The target was dTDP-4-dehydrorhamnose 3,5-epimerase from Gammaproteobacteria.

Target sequence: MSSEKIIDNEKGNIRHIVKASSTAFTTFGEAYFTEINFNERKGWKKHLKMTLNLITCYGEVLFYFVHPQSGEIFKIMISSKNNIRLTVRPGIWFCFEGVGISSNLVLNIASIAHDPSESENRPLDFYFGEQE

Starting minibinder sequence: NAEEDLEDFLEKLFSIVNADDEKEAEENLKNAIKDFDGEILAEKDGKLYFRIGDIYYSIDPKEKLLIVKPTKEEALQ

This is the structural model for those sequences.
């Protein structure tokens, strides 16, 4: 996770998000937006090769991650008011939840282009099941 | 270095806070924050409020929830 510079400007601020020299940046494969509606979840997803650099561009997003060894879920809430880049390494199960009531937008600056052969999916209830 | 992979930091924190004793888990969490050169700002309602570099946080170890705060003032609310 990295705090990126915001340049104040009376006509609208500039939000820096990533540079080629950023420590968490590896390669550029593609960039895409993901919208998440209020109270909706998208996941579970795991990439075997892609490194994700995620930015909450608009709204507020709750990121869920599954600890690879323990299987426990930890959560990170990031508002678009914070200029934060979140880096997700390969091999981690993740889910996005929209918390902002209007709209929520996440940018992914991915290290590889989309490749279905390196991504895996699980239904939401796989990790959100609270059964004993 | 100080702005490095928070996911690694959180993996360490959540491994520590899964201790059987909540008091032990809280002390381990504080020590981990300090090991990342963090500053503990407040403790309230079972949550820790802290800073690492220019980023302010609150963590609820029971809920395993980290909230990134935009400012120091908001981190203490």
């Amino acid at each position: 996770m990295s705090s990126e510079k915001i340049i104040d400007n009376e006509k609208g601020n500039i939000r820096h998000i990533v540079k080629a020299s950023s420590t968490a940046f590896t390669t550029f494969g593609e960039a895409y937006f993901t919208e998440i509606n209020f109270n909706e979840r998208k996941g579970w997803k795991k990439h075997l090769k892609m490194t994700l650099n995620l930015i909450t561009c608009y709204g507020e997003v709750l990121f869920y991650f599954v600890h690879p060894q323990s299987g426990e879920i930890f959560k990170i809430m990031i508002s678009s008011k914070n200029n934060i880049r979140l880096t997700v390494r390969p091999g981690i199960w993740f889910c996005f939840e929209g918390v902002g009531i209007s709209s929520n937008l996440v940018l992914n600056i991915a290290s590889i282009a989309h490749d279905p052969s390196e991504s895996e999916n699980r239904p939401l209830d796989f990790y959100f099941g609270e059964q004993e | 270095n100080a702005e490095e992979d928070l996911e690694d930091f959180l993996e360490k924190l959540f491994s520590i806070v899964n201790a059987d004793d909540e008091k032990e888990a809280e002390e381990n969490l504080k020590n981990a924050i300090k090991d990342f050169d963090g500053e503990i700002l407040a403790e309230k309602d079972g949550k820790l409020y802290f800073r690492i570099g220019d980023i302010y946080y609150s963590i609820d170890p029971k809920e395993k929830l980290l909230i990134v705060k935009p400012t120091k003032e908001e981190a203490l609310q």

All structures and binding outcomes here were predicted from modeled complexes, not measured.

The first design, with E7→Y and E11→S in the binder's first helix, seemed in the model to bind about as strongly as the starting sequence. Both glutamates had only grazed the target. Y7 hydrogen-bonded to target H67 and lay against P68, R89 and I92, while S11 made little contact. The added contacts brought no net benefit, and the start remained the parent sequence.

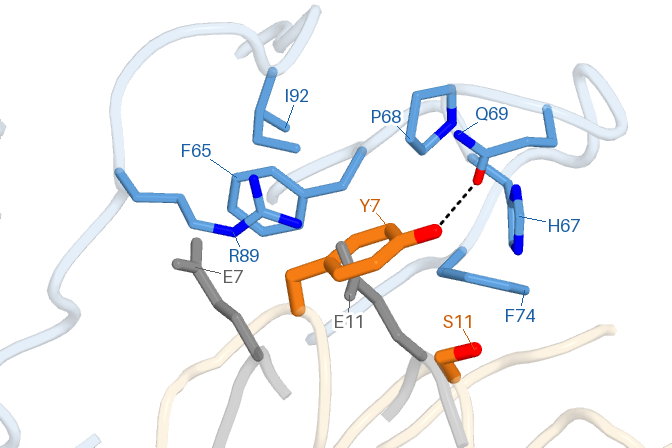
E7→Y and E11→S near target H67, P68, R89 and I92, with old side chains gray, new ones orange and target residues blue. Only one of the repeated predictions is pictured each time, with dashes for its possible hydrogen bonds; a bond that most other predictions lack is treated as absent in the text.

Under E3→A, in the binder's N-terminal loop, predicted affinity held steady. A hydrogen bond to target S2 gave way to a main-chain bond with target M1, apparently an even exchange. The mutation was not kept.

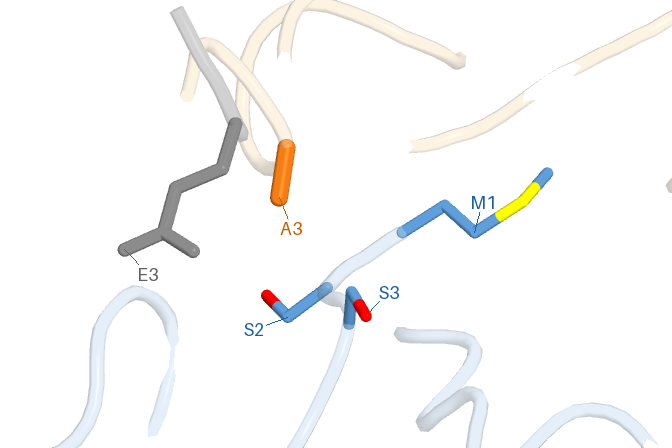
E3→A beside target M1, S2 and S3.

With E7→Q, I55→D and P70→K together, predicted binding suffered badly, and no reliable complex emerged. I55, in the binder's third strand, had rested against target S2, S3 and I84, and loop residue P70 against target N82. Burying a carboxylate or losing proline's rigidity could each have been costly, but the mutations were not tested separately.

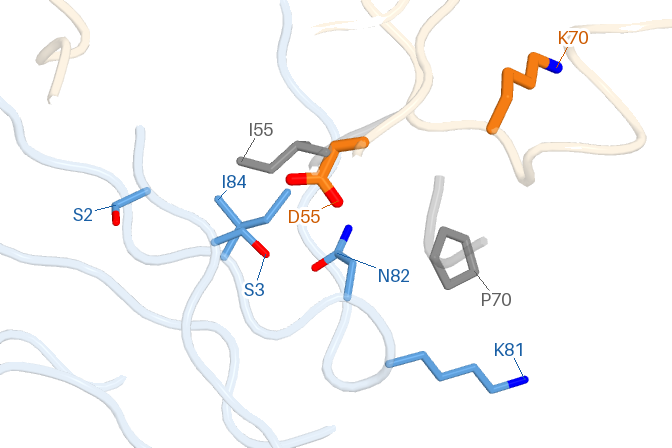
I55→D and P70→K with target S2, S3, K81, N82 and I84.

Given L6→R in the first helix and L65→A in the fourth strand, the design was expected to fall short of the parent sequence in binding. R6 only brushed target M1, as leucine had, and A65 still met target K75. Elsewhere, binder D5 lost its salt bridge to target R89, and binder L10 traded target F74 for M1, suggesting an unfavorable shift of the helix.

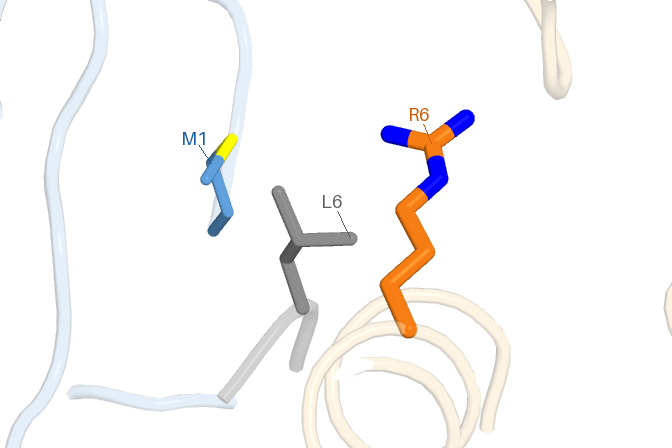
L6→R near target M1, with the old binder laid onto the new pose.

The design with E7→G, E11→Y and N18→H, all in the first helix, appeared in the model to bind about as well as the parent sequence. G7 made no lasting contact, whereas Y11 settled against target H67, P68 and I92, and H18 hydrogen-bonded to target E72 and the I73 backbone. Lost contacts from binder D5 and L10 to target R89 and F74 may have offset these gains.

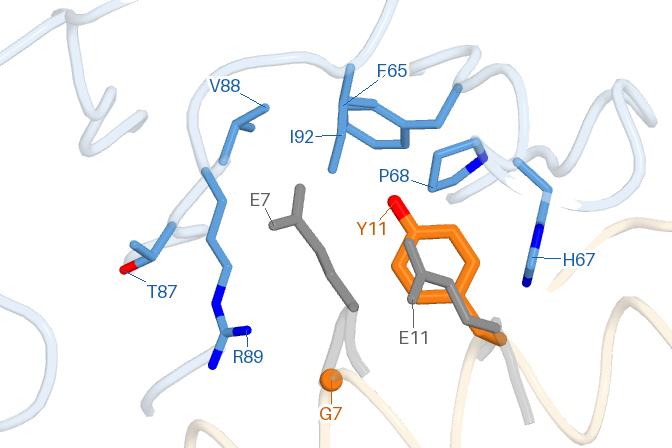
E11→Y and E7→G with target H67, P68, R89 and I92.

Under N18→A alone, predicted affinity went up, and this design became the parent sequence. Asparagine had scarcely reached target E72, while alanine nestled against both H67 and E72. Among other rearrangements, binder F14 gained contact with target F65. A small, helix-favoring residue probably let this end of the helix sit more snugly.

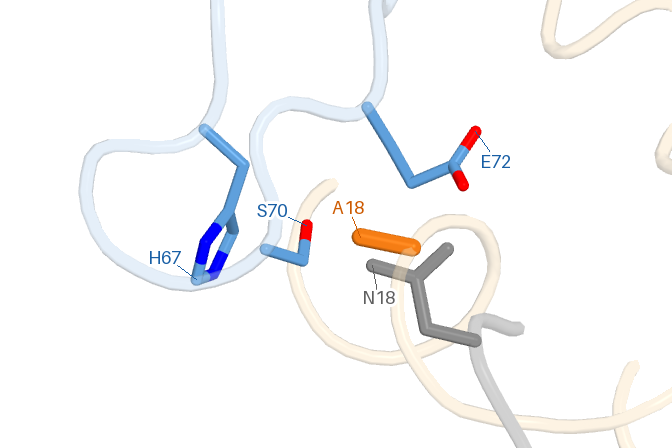
N18→A beside target H67, S70 and E72, with the old binder laid onto the new pose.

As for K64→L, in the fourth strand, computed binding suffered. Leucine preserved the packing against target E72, I73 and F74 and the main-chain bond to K75, but could not form lysine's salt bridge with E72. The charge therefore appeared to be what mattered.

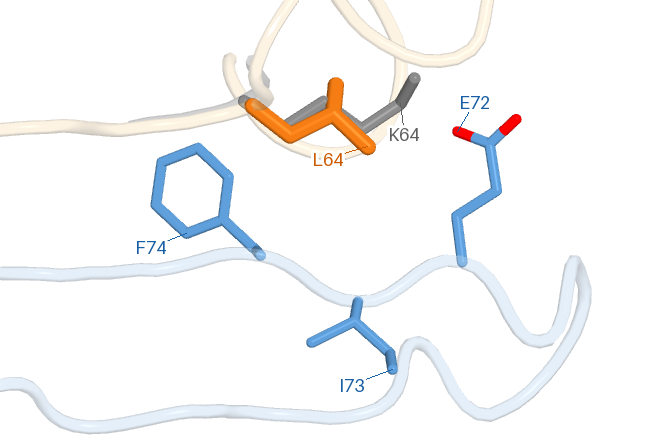
K64→L against target E72, I73 and F74.

Given K64→I, I67→V and V68→M, the design was expected to bind far more weakly than the parent sequence, and it could not be placed with confidence. The original residues lined the fourth strand, which paired with the target strand bearing K75 and M77. The missing lysine charge probably contributed, and methionine may have crowded the space beside target N82 and I84.

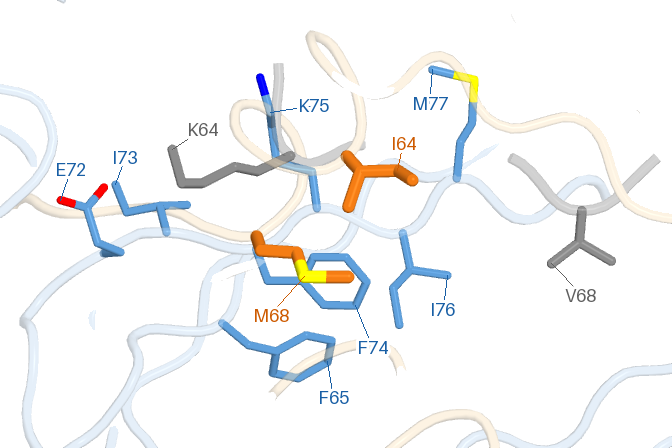
V68→M and K64→I along target E72 to M77, with the variant laid onto the earlier design's pose.

The L66→K design seemed, by prediction, to bind much less strongly than the parent sequence, and its placement was uncertain. Midway along the fourth strand, L66 had leaned on target F74 while its backbone bonded to K75 and M77. A charge in this nonpolar seam would be costly to strip of water, which plausibly disrupted the strand pairing.

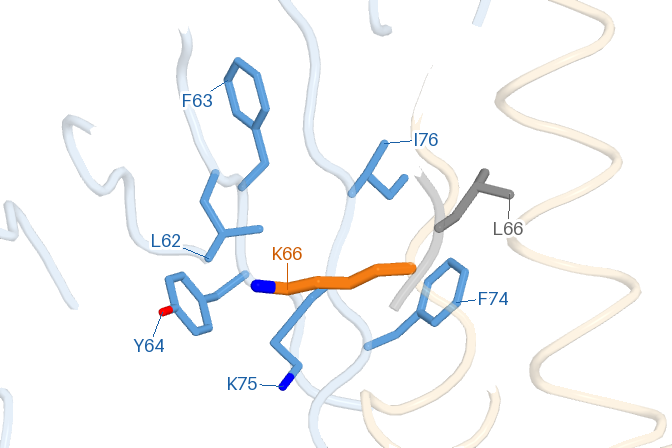
L66→K near target F74, K75 and I76, with the variant laid onto the earlier design's pose.

Under E7→Q and A19→L, computed affinity rose, and both mutations were carried forward. Binder position 7 switched its hydrogen bond from target T87 to the backbone of target M1, and binder L10 and L13 gained contact with target I76 and F74, respectively. Loop position 19 had no stable contact before or after. Better seating of the helix was a plausible cause, though neither mutation could be credited alone.

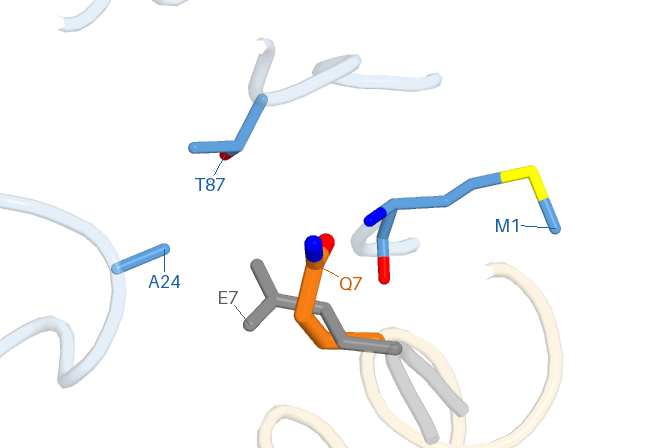
E7→Q with target M1, A24 and T87.

In the case of E3→A with F14→L, predicted binding suffered. From the first helix, F14 had spanned target F65, V66, H67, P68, F74 and I92, of which leucine retained only H67 and F74. A3 hardly met the target but removed a like-charge encounter with target E4. Since E3→A had earlier been neutral, the lost ring was the likelier cause.

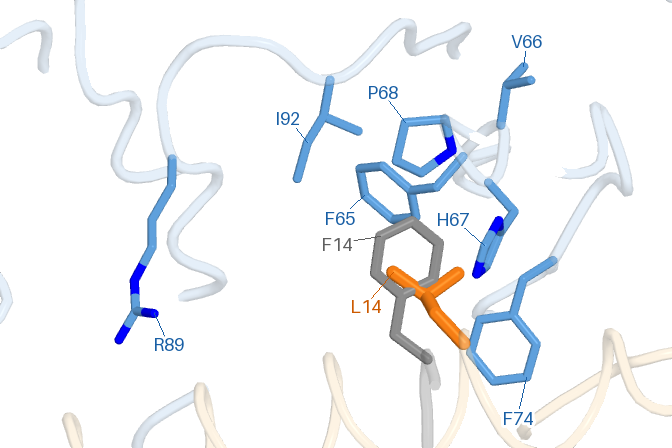
F14→L among target F65, H67, P68, F74 and I92.

Given K69→Y, in the fourth strand, the design was expected to surpass the parent sequence in binding, and so replaced it. Local contacts did not explain this, since a backbone hydrogen bond to target N82 dwindled to a glancing touch. The benefit may have arisen elsewhere, as binder N1 and E3 engaged the target loop at T23 and A24.

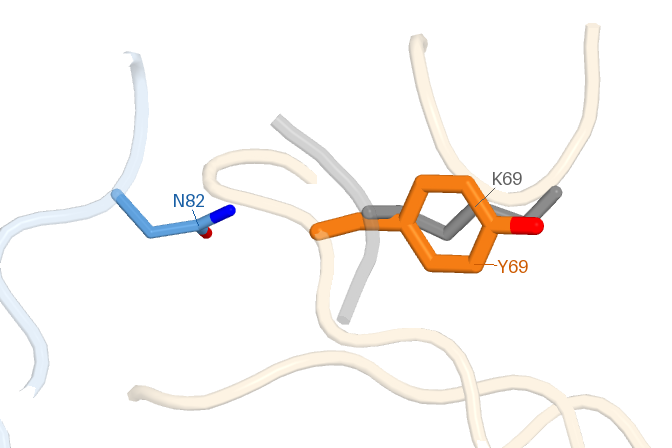
K69→Y beside target N82.

The design combining S15→D, A25→I and I55→V appeared in the model to bind more strongly than the parent sequence, and all three mutations were kept. In the first helix, D15 hydrogen-bonded to target H67, which serine had only skimmed. V55 retained target I84 but let go of S3, and position 25, in the second helix, stayed out of contact. Binder L10 also settled against target F74 and I76. The new hydrogen bond may have helped, but its share was not isolated.

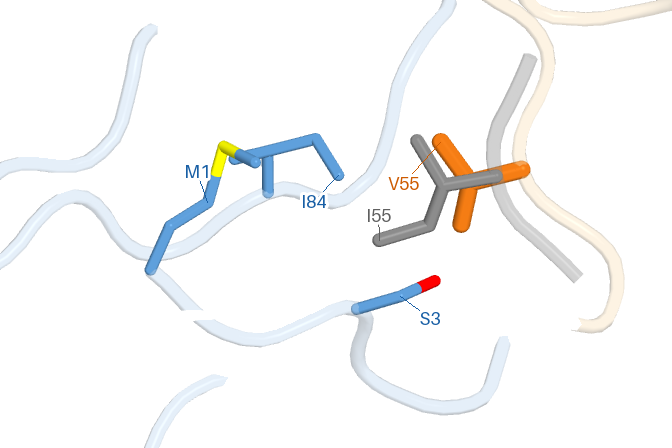
I55→V with target M1, S3 and I84.

Under F14→N, predicted affinity went down sharply. Like leucine before it, asparagine reached only target H67 and F74, and binder L10 also slipped off F74. Taken together, the replacements suggested that this largely nonpolar patch needed both bulk and hydrophobicity, and asparagine offered neither.

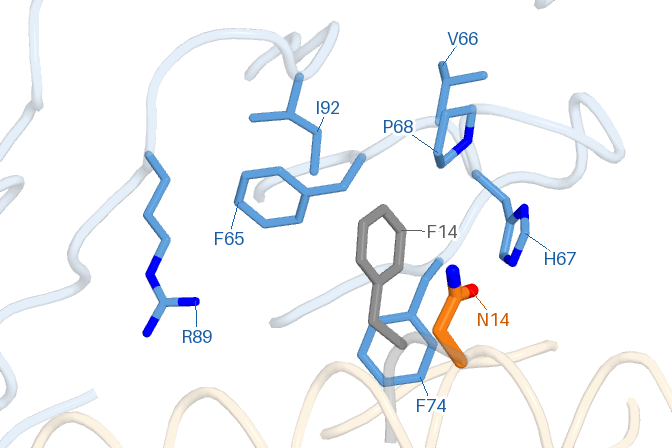
F14→N among target F65, H67, P68, F74 and I92.

With V68→A, modeled binding suffered. The main-chain bond to target M77 survived, but the methyl group no longer reached target I78, N82 and I84. Strand pairing apparently needed the support of side-chain packing.

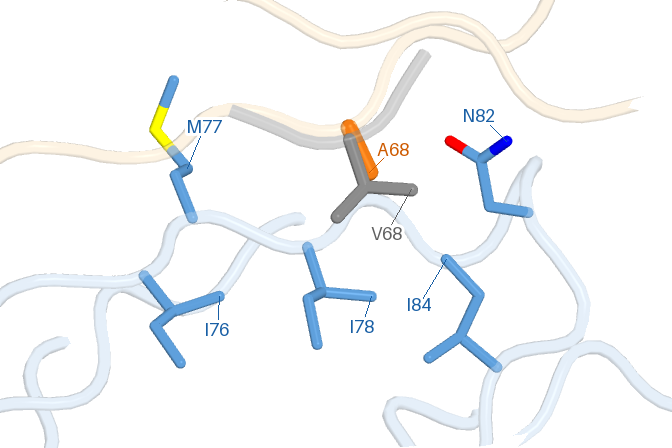
V68→A near target M77, I78, N82 and I84.

Given E3→L, the design was expected to fall short of the parent sequence in binding. By now E3, though near the like charge of target E4, formed a salt bridge with target R85 and hydrogen bonds to the backbone of T23 and A24. Leucine merely rested on target S3. This polar network had been absent when E3→A proved neutral, which probably explained the difference.

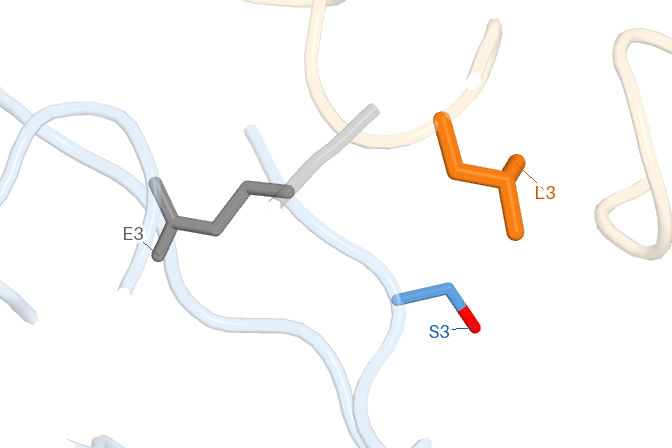
E3→L beside target S3, with the old binder laid onto the new pose.

The A18→K design seemed, by prediction, to bind less strongly than the parent sequence. Lysine touched target E72 without forming a salt bridge and gave up alanine's contact with H67, while binder L10 and F14 lost target F74 and P68, respectively. The long side chain probably nudged the helix out of place.

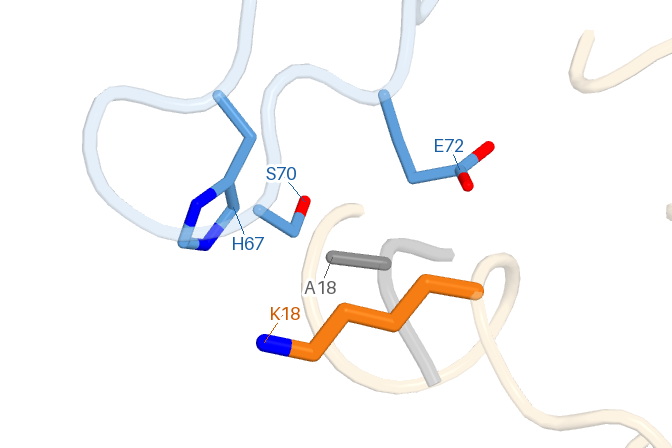
A18→K beside target H67, S70 and E72.

The best design carried E7→Q, S15→D, N18→A, A19→L, A25→I, I55→V and K69→Y. It was predicted to bind far better than the starting sequence, through a confidently modeled interface.

Final sequence: NAEEDLQDFLEKLFDIVALDDEKEIEENLKNAIKDFDGEILAEKDGKLYFRIGDVYYSIDPKEKLLIVYPTKEEALQ

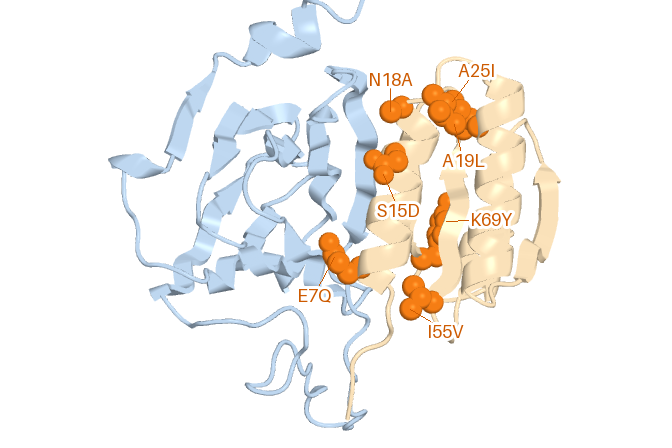
The final complex, with the target pale blue, the binder pale orange and side chains that differ from the start as orange spheres.

Overall, the predictions favored a binder that paired its fourth strand with the target backbone at K75 and M77 and laid its first helix over target F74. The strand did best with a positive charge at 64 facing target E72, leucine at 66 against target F74 and I76, and valine at 68 against target I78 and I84. The helix did best with a large aromatic residue at 14, supported by nonpolar L10, L13 and V17, and a small residue at 18. Around this core, the favored design placed an aliphatic residue at 55 and polar E3, Q7 and D15 opposite target R85, M1 and H67, respectively.

The predictions disfavored lysine at 18 or 66, smaller side chains at 14 or 68, and nonpolar replacements for the salt-bridging residues at 3 and 64. Tyrosines at 7 or 11 added contacts but, in the combinations tried, no predicted affinity.